A small binder faces a mixed chemical problem on this endonuclease: a patch of aromatic and aliphatic side chains, spread over helix, strand and loop, with charged groups around it. Covering the oily part can pay, but polar groups that lose their water need new partners. All structures and binding effects here are computed, and none has been measured.

Target sequence: MATKKPKLELEKETRERIASFFRSSGYVVQQEVKNPYGRADIIIKEYLPSGELRVHIVEVKRRNDSNSLKESISQLRHYAMHYGSNTKLYFCTSDKSKLSEESKRIMQANPDILYKVF

Starting binder, 71 residues: QVVDEKKARVPIKKYLAIMVELRKGEGISRPKDLPASDFRLIAKAVAKEMGLSSSNILELQFLIFQVVDEQ

Backbone model:
């Protein structure tokens, strides 16, 4: 009964859990969306009390190794170019292992990108 | 303004426990069973306790979701 899920299904499952959570919380959520500069796994639109739009951009990866982080950071920053400075960036992974020293340095160099594990 | 997530975990866990207790009569016994609307209420309480603004609410909701998943 305890079978290992394929890595693609783990990423999709995590993406769907995140999207479902924010939709049930009343936010506008889009998945696998493109703009002229890139693609994002999840976009969450938040209208601040001022009426200002803040866009939350989420990348989901199965692994938390340095290559996955570098790839995700590139995707996040390219997609965010469309929105200027009013964005929040998130890296989400289903990998519960401790970050390697290189991965830690990468996240320390990108303090505006929030790290999440699910 | 940046949310200090390590510090925020303390009031998050406190308010999660309070909310679960308030919901016991509804068949809710675990933070995972709480409705998403409770997470927003918790995020507001945490933000108030930590002196954070309404612009931090979604970040806190995300952190609450992660904390619940860890349990």
């Amino acid at each position: 009964m305890a079978t290992k899920k394929p890595k693609l299904e783990l990423e999709k499952e995590t993406r769907e859990r995140i999207a479902s959570f924010f939709r049930s919380s009343g936010y506008v959520v889009q998945q696998e969306v493109k703009n002229p500069y890139g693609r994002a796994d999840i976009i969450i639109k938040e209208y601040l009390p001022s009426g200002e739009l803040r866009v939350h951009i989420v990348e989901v990866k199965r692994r938390n190794d340095s290559n996955s982080l570098k790839e995700s950071i590139s995707q996040l920053r390219h997609y965010a170019m469309h929105y200027g400075s009013n964005t929040k960036l998130y890296f989400c992974t289903s990998d519960k292992s401790k970050l390697s020293e290189e991965s830690k340095r990468i996240m320390q160099a990108n303090p505006d990108i929030l790290y999440k594990v699910f | 303004q940046v949310v200090d997530e390590k510090k925020a975990r303390v009031p998050i866990k406190k308010y999660l426990a309070i909310m679960v207790e308030l919901r016991k009569g509804e068949g809710i016994s675990r933070p995972k069973d709480l409705p998403a609307s409770d997470f927003r209420l918790i995020a507001k309480a945490v933000a108030k306790e930590m002196g954070l603004s309404s612009s931090n609410i979604l970040e806190l909701q995300f952190l609450i979701f992660q904390v619940v998943d860890e349990q």

The binder's third helix supplies most of the starting interface, with L58, F62 and F65 lying against the target's aromatic residues. The second helix meets target F21, S24 and Y27, and the first contributes a salt bridge. Each trial is compared with the working design, the best so far, and substitutions always refer to the binder.

Trial 1 combines F39V in the second helix with L58Y and F62W in the third. Predicted binding gets much worse. The original F39 rests on target F21, L58 on F22, Y27, E46 and H56, and F62 among I18, F22, Y90, C92, K116 and F118. The variant cannot be placed reliably, so its contacts are unknown. Enlarging two neighbouring interface residues may crowd the site, but no one substitution can be blamed.

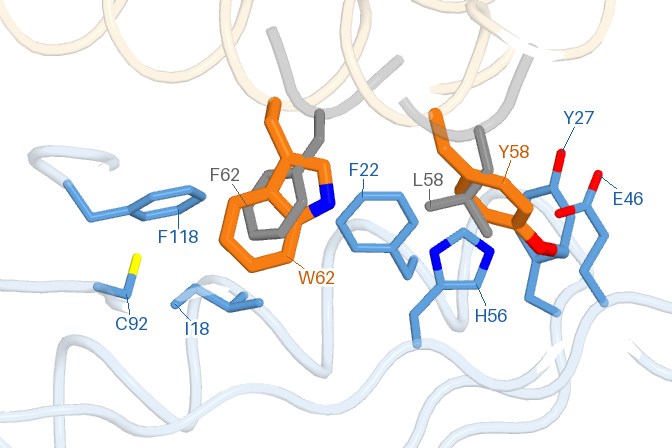
F62W and L58Y near target F22, Y27, H56 and F118, with old side chains gray, new ones orange and target residues blue. Dashes in these pictures mark polar contacts in a single prediction; the description keeps to bonds found in a majority of the models.

Trial 2 is L58I alone, which is predicted to weaken binding sharply. Isoleucine reaches the same four target residues as leucine. Nearby, binder Q61 shifts from target F21 toward F22 and S25, while binder E59 and Q66 lose nonpolar contact with target K88 and K116. Branching closer to the backbone may reseat the helix unfavorably in this design, though the contacts hardly explain so large a loss.

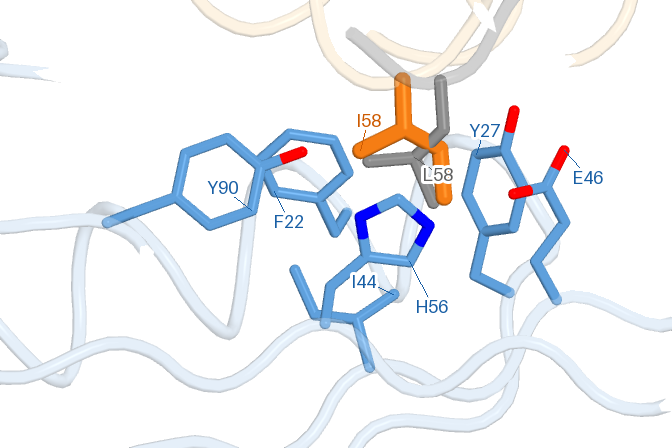
L58I among target F22, Y27, E46 and H56.

Trial 3 makes Q66E, further along the third helix. Modelled binding after this substitution is reduced. Glutamine lies against target K116 and F118 and hydrogen bonds to the backbone of V117, whereas glutamate holds no lasting contact. A carboxylate cannot donate a hydrogen bond and is costlier to take out of water, either of which could account for the loss.

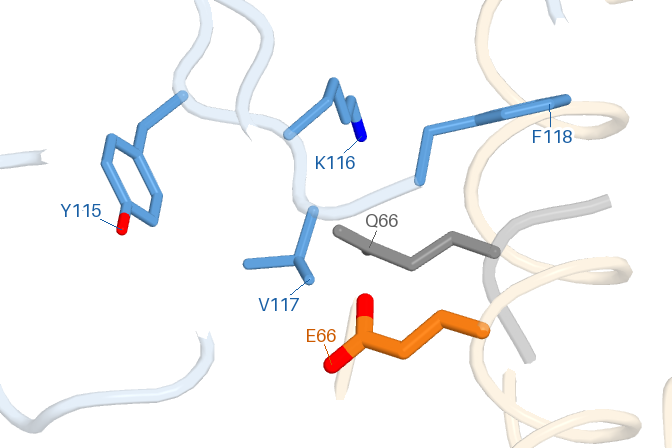
Q66E beside target K116, V117 and F118.

Trial 4, L58V, leaves a much weaker binder in the prediction. Valine keeps leucine's four partners, yet binder Q61 again moves toward target F22 and S25, and binder E59 again loses nonpolar contact with target K88. Valine and isoleucine both branch at the beta carbon, so the shared result suggests that shape matters here, beyond being hydrophobic.

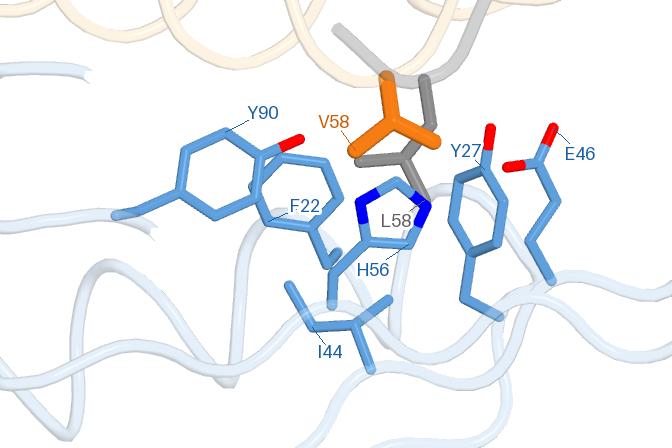
L58V facing target F22, Y27, E46 and H56.

Trial 5 is F65A in the third helix, and predicted binding gets better. Phenylalanine touches target R17, I18, F21 and F118; alanine keeps only the last two. Meanwhile binder A36 and R40 gain hydrogen bonds to target S25, and R40 settles against Y27, although some contacts with target E46, R54 and K88 go. Plausibly the rigid ring was keeping the second helix from seating well. F65A enters the working design.

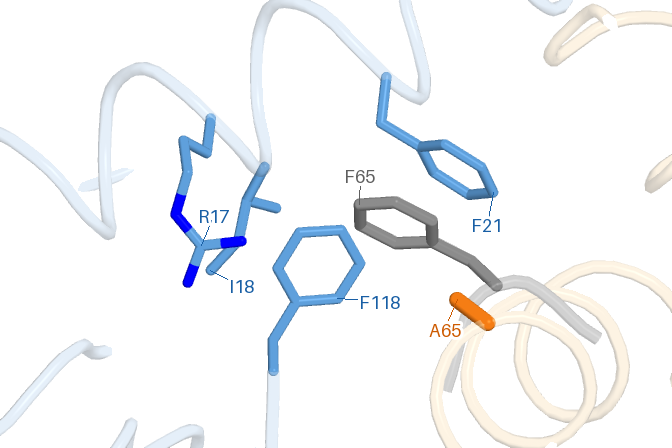
F65A next to target R17, I18, F21 and F118.

Trial 6 places E59W in the third helix and is predicted to weaken binding greatly. Glutamate forms a salt bridge with target K88, touches L114 and makes a backbone hydrogen bond with K116. Tryptophan lies against target Y90, L114 and K116 but gives up both polar interactions, and binder S55 loses its backbone bond to target K88. Added hydrophobic surface seems poor compensation in this lysine-flanked spot.

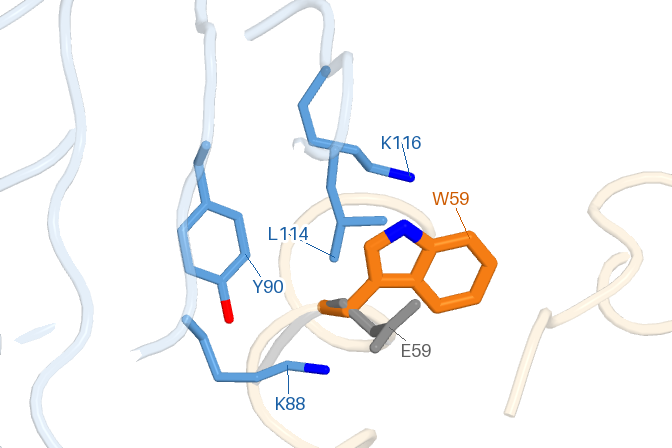
E59W with target K88, Y90, L114 and K116.

Trial 7 makes E5I in the first helix. Computed binding is greatly reduced. The salt bridge from binder E5 to target K116 disappears, and isoleucine finds no stable partner. Binder E59 switches its salt bridge from target K88 to K116 and loses its backbone hydrogen bond. An acid at position 5 may therefore both satisfy the lysine and keep the neighbouring interactions in order.

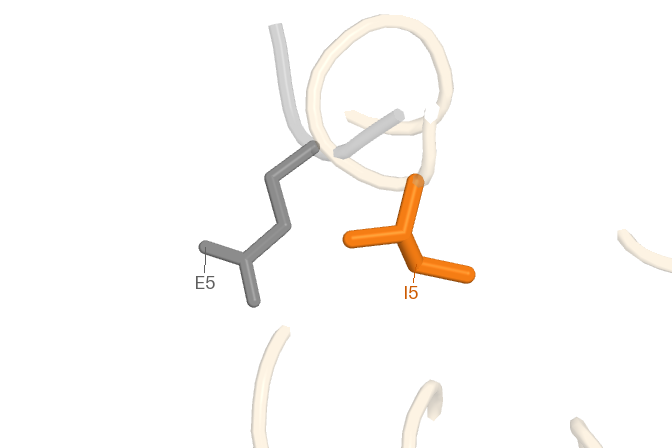
E5I, with the old binder laid onto the new pose and no target residue near enough to draw.

Trial 8 joins S55G, E59A and F62Y, all in the third helix, and the model gives a far weaker binder. No dependable pose emerges to compare with the old contacts: binder S55 and E59 at target K88, and F62 in the aromatic cluster. Glycine tends to loosen a helix, alanine removes a charge, and tyrosine brings a hydroxyl into oily surroundings. Any of these could contribute.

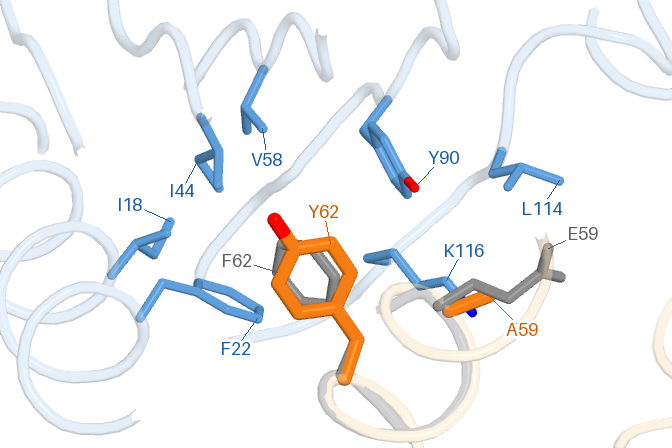
F62Y and E59A laid onto the earlier design's pose, near target F22, Y90, L114 and K116.

Trial 9 brings N56H, L58I and A65K into the third helix. Here predicted binding improves. Binder position 56 only grazes target K88, before and after. I58 keeps leucine's current partners, target F22, Y27, H56 and Y90, but drops I44. K65 retains contact with target F21 and F118 while sitting near the like-charged R17, and binder D69 loses its salt bridge to target K96. These contacts do not explain the gain. L58I was costly in the starting design, so its effect may depend on its neighbours, or be outweighed here. All three substitutions are carried forward.

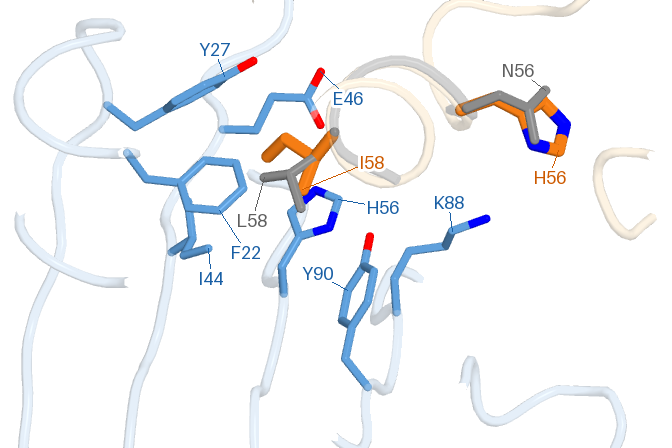
L58I and N56H near target F22, Y27, H56, K88 and Y90.

Trial 10, the reversion K65A, is predicted to leave binding essentially unchanged. Alanine still touches target F21 and F118, the charge near R17 is gone, and binder D69 regains target K96. Lysine thus appears dispensable, which points to N56H, L58I or the pair as the source of the previous gain. The working design keeps K65.

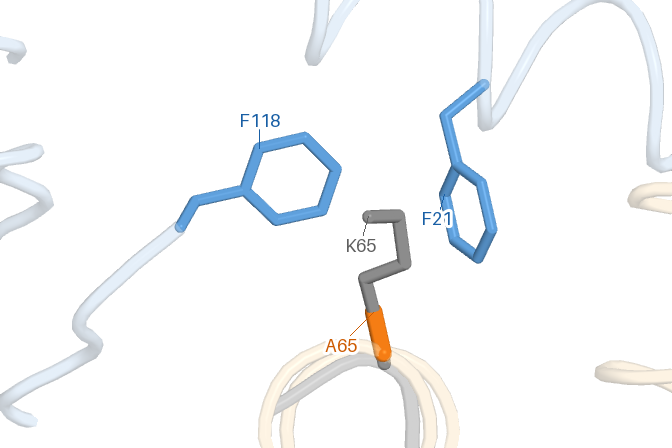
K65A beside target F21 and F118.

Trial 11 combines S54W, S55W and F62M in the third helix. Modelled binding falls steeply. W54, like the serine before it, only skims the target, while W55 gains firmer contact with target R54 and K88. M62 trades target I18 for C92, and binder E59 loses its backbone bond to target K116. Losing the ring amid the target's aromatics is a plausible cost, but it cannot be separated from the two bulky additions.

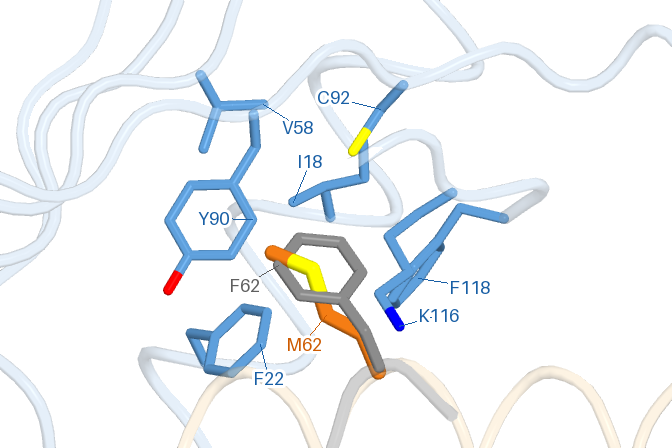
F62M among target I18, F22, Y90, C92 and F118.

Trial 12, with V2T near the N-terminus plus Q61L and F62W in the third helix, leaves a weaker binder by prediction. T2 loses valine's faint contact with target P111. L61 lies against target F21, F22, S25 and Y27 but cannot make glutamine's hydrogen bonds to the last two. W62 picks up target V58 and C92 and gives up I18. Binder A36 and R40 also lose their hydrogen bonds to target S25 and Y27, respectively, so a disrupted polar network may be responsible.

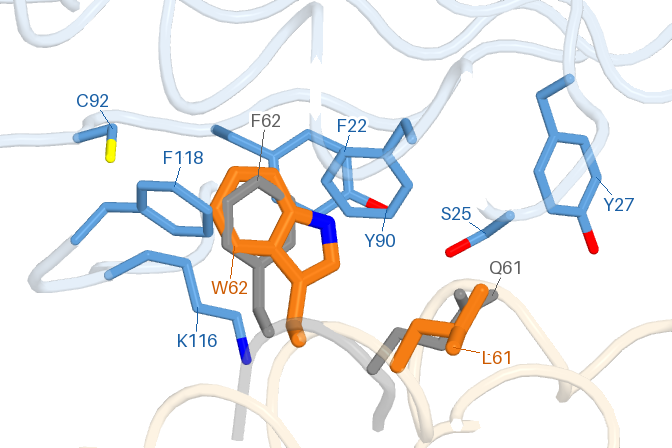
F62W and Q61L near target F22, S25, Y27, Y90 and F118.

Trial 13 groups I57V, K65A and Q66E in the third helix, and predicted binding stays about where it was. Position 57 remains at the fringe of target Y27, A65 touches only target F118, and binder D69 recovers target K96. Q66 by now merely brushes target V117, as does E66. That may be why a substitution that hurt in trial 3 is tolerated in this combination. The working design is unchanged.

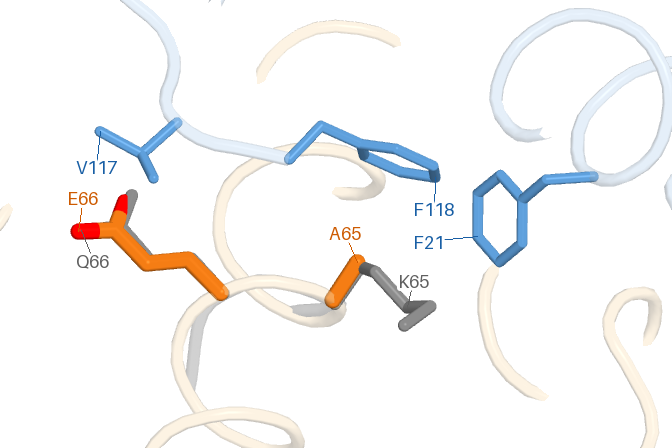
K65A and Q66E beside target F21, V117 and F118.

Trial 14 pairs A36D in the second helix with S54T and E59F in the third, and is predicted to weaken binding severely. D36 preserves alanine's contacts with target F21, S24 and S25, though it brings a charge beside an aromatic ring. T54 stays peripheral. F59 lies against target Y90, L114 and K116 and loses the backbone bond to K116, much as tryptophan did. The resemblance casts suspicion on E59F without isolating it.

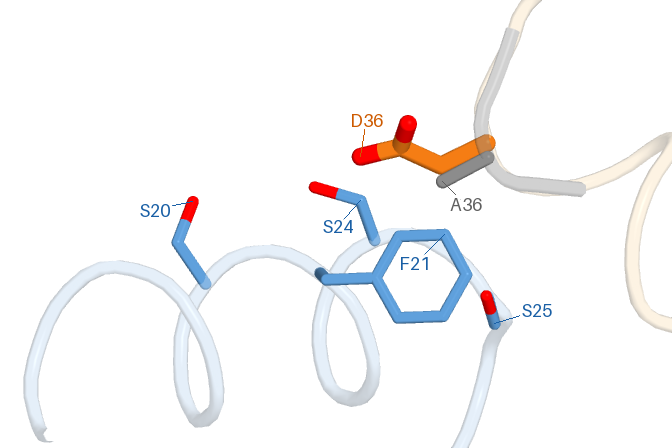
A36D facing target S20, F21, S24 and S25.

Trial 15 makes F39K and R40Q in the second helix and H56Y in the third. Computed binding is much reduced. K39 still touches target F21, but with a charged, flexible chain in place of a ring. Q40 keeps arginine's hydrogen bonds to target S25 and Y27 yet no longer lies along the tyrosine, and Y56 remains marginal at target K88. Binder Q61 also loses nonpolar contact with target Y27, and binder E59 its backbone bond. Poorer cover of the target's aromatics is one possible cause.

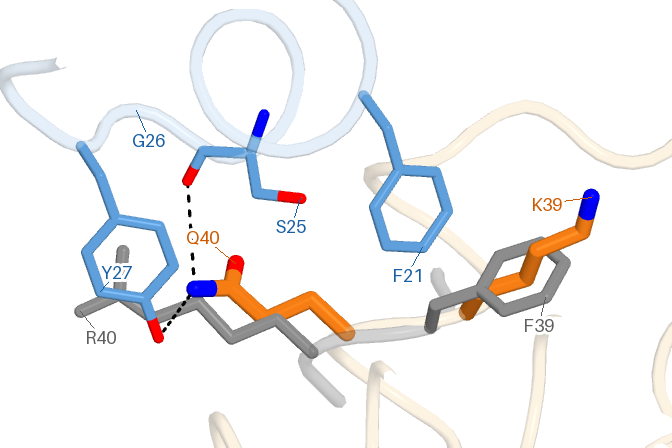
R40Q and F39K near target F21, S25, G26 and Y27.

Trial 16, V2K in the N-terminal loop, gives an equally good binder in the model. Lysine reaches target P111 and L114, where valine only grazed P111. Extra contact from a presumably mobile end seems to be worth little, and V2 stays.

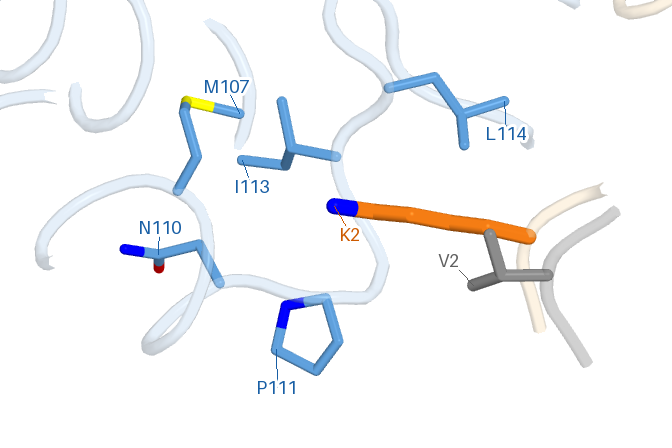
V2K next to target P111 and L114.

Trial 17 is A45S in the second helix, and predicted binding holds about level. Neither residue has a sustained contact with the target, so the added hydroxyl probably has little to affect. The working design keeps alanine.

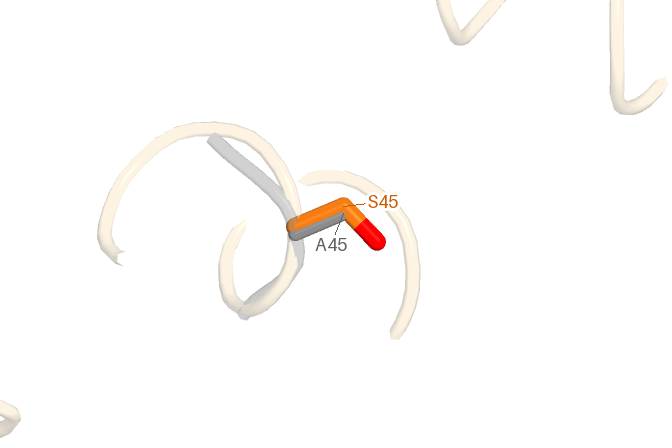
A45S, with no target residue close enough to draw.

Trial 18 is I57V alone, which is predicted to leave binding much the same. Both side chains sit just within reach of target Y27, and removing a methyl group at this edge appears harmless. It is not adopted.

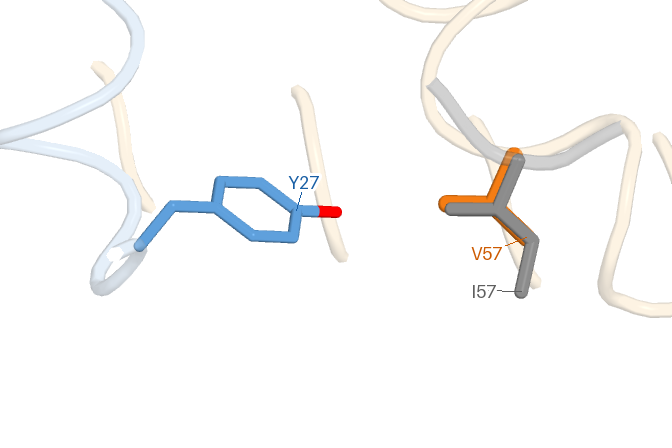
I57V beside target Y27.

The best design overall comes from trial 9 and differs from the start by N56H, L58I and F65K. Its interface is modelled with confidence, and its predicted binding is far better than that of the starting binder.

Final sequence: QVVDEKKARVPIKKYLAIMVELRKGEGISRPKDLPASDFRLIAKAVAKEMGLSSSHIIELQFLIKQVVDEQ

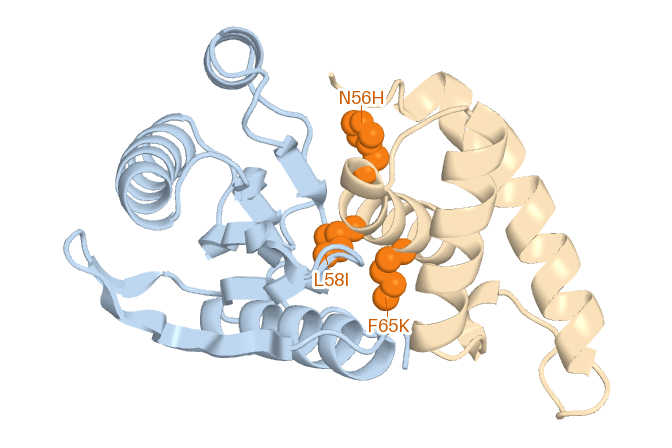
The whole final complex, with the target pale blue, the binder pale orange and side chains that differ from the start as orange spheres.

The predictions favor a binder that covers the target's aromatic patch while keeping the polar bonds around it. Binder F62 fills the centre, among target I18, F22, Y90 and F118; every replacement fared worse, though always alongside other substitutions. Position 58 suits an aliphatic side chain against target F22 and Y27, with leucine preferred in the starting context and isoleucine in the best design, together with binder H56. Position 65 does better with alanine or flexible lysine than with phenylalanine.

Around this core, the models favor an acid at binder position 5 for target K116, and glutamate over an aromatic at 59. Less directly, they support keeping A36 and F39 against target F21, and R40 and Q61 as hydrogen bonding partners for target S25 and Y27. Glutamine at 66 matters when it engages the target's C-terminal residues, while positions 2, 45 and 57 tolerate the changes tried. The main thing to avoid is trading a polar interaction for hydrophobic bulk, since touching more of this target does not by itself improve predicted binding.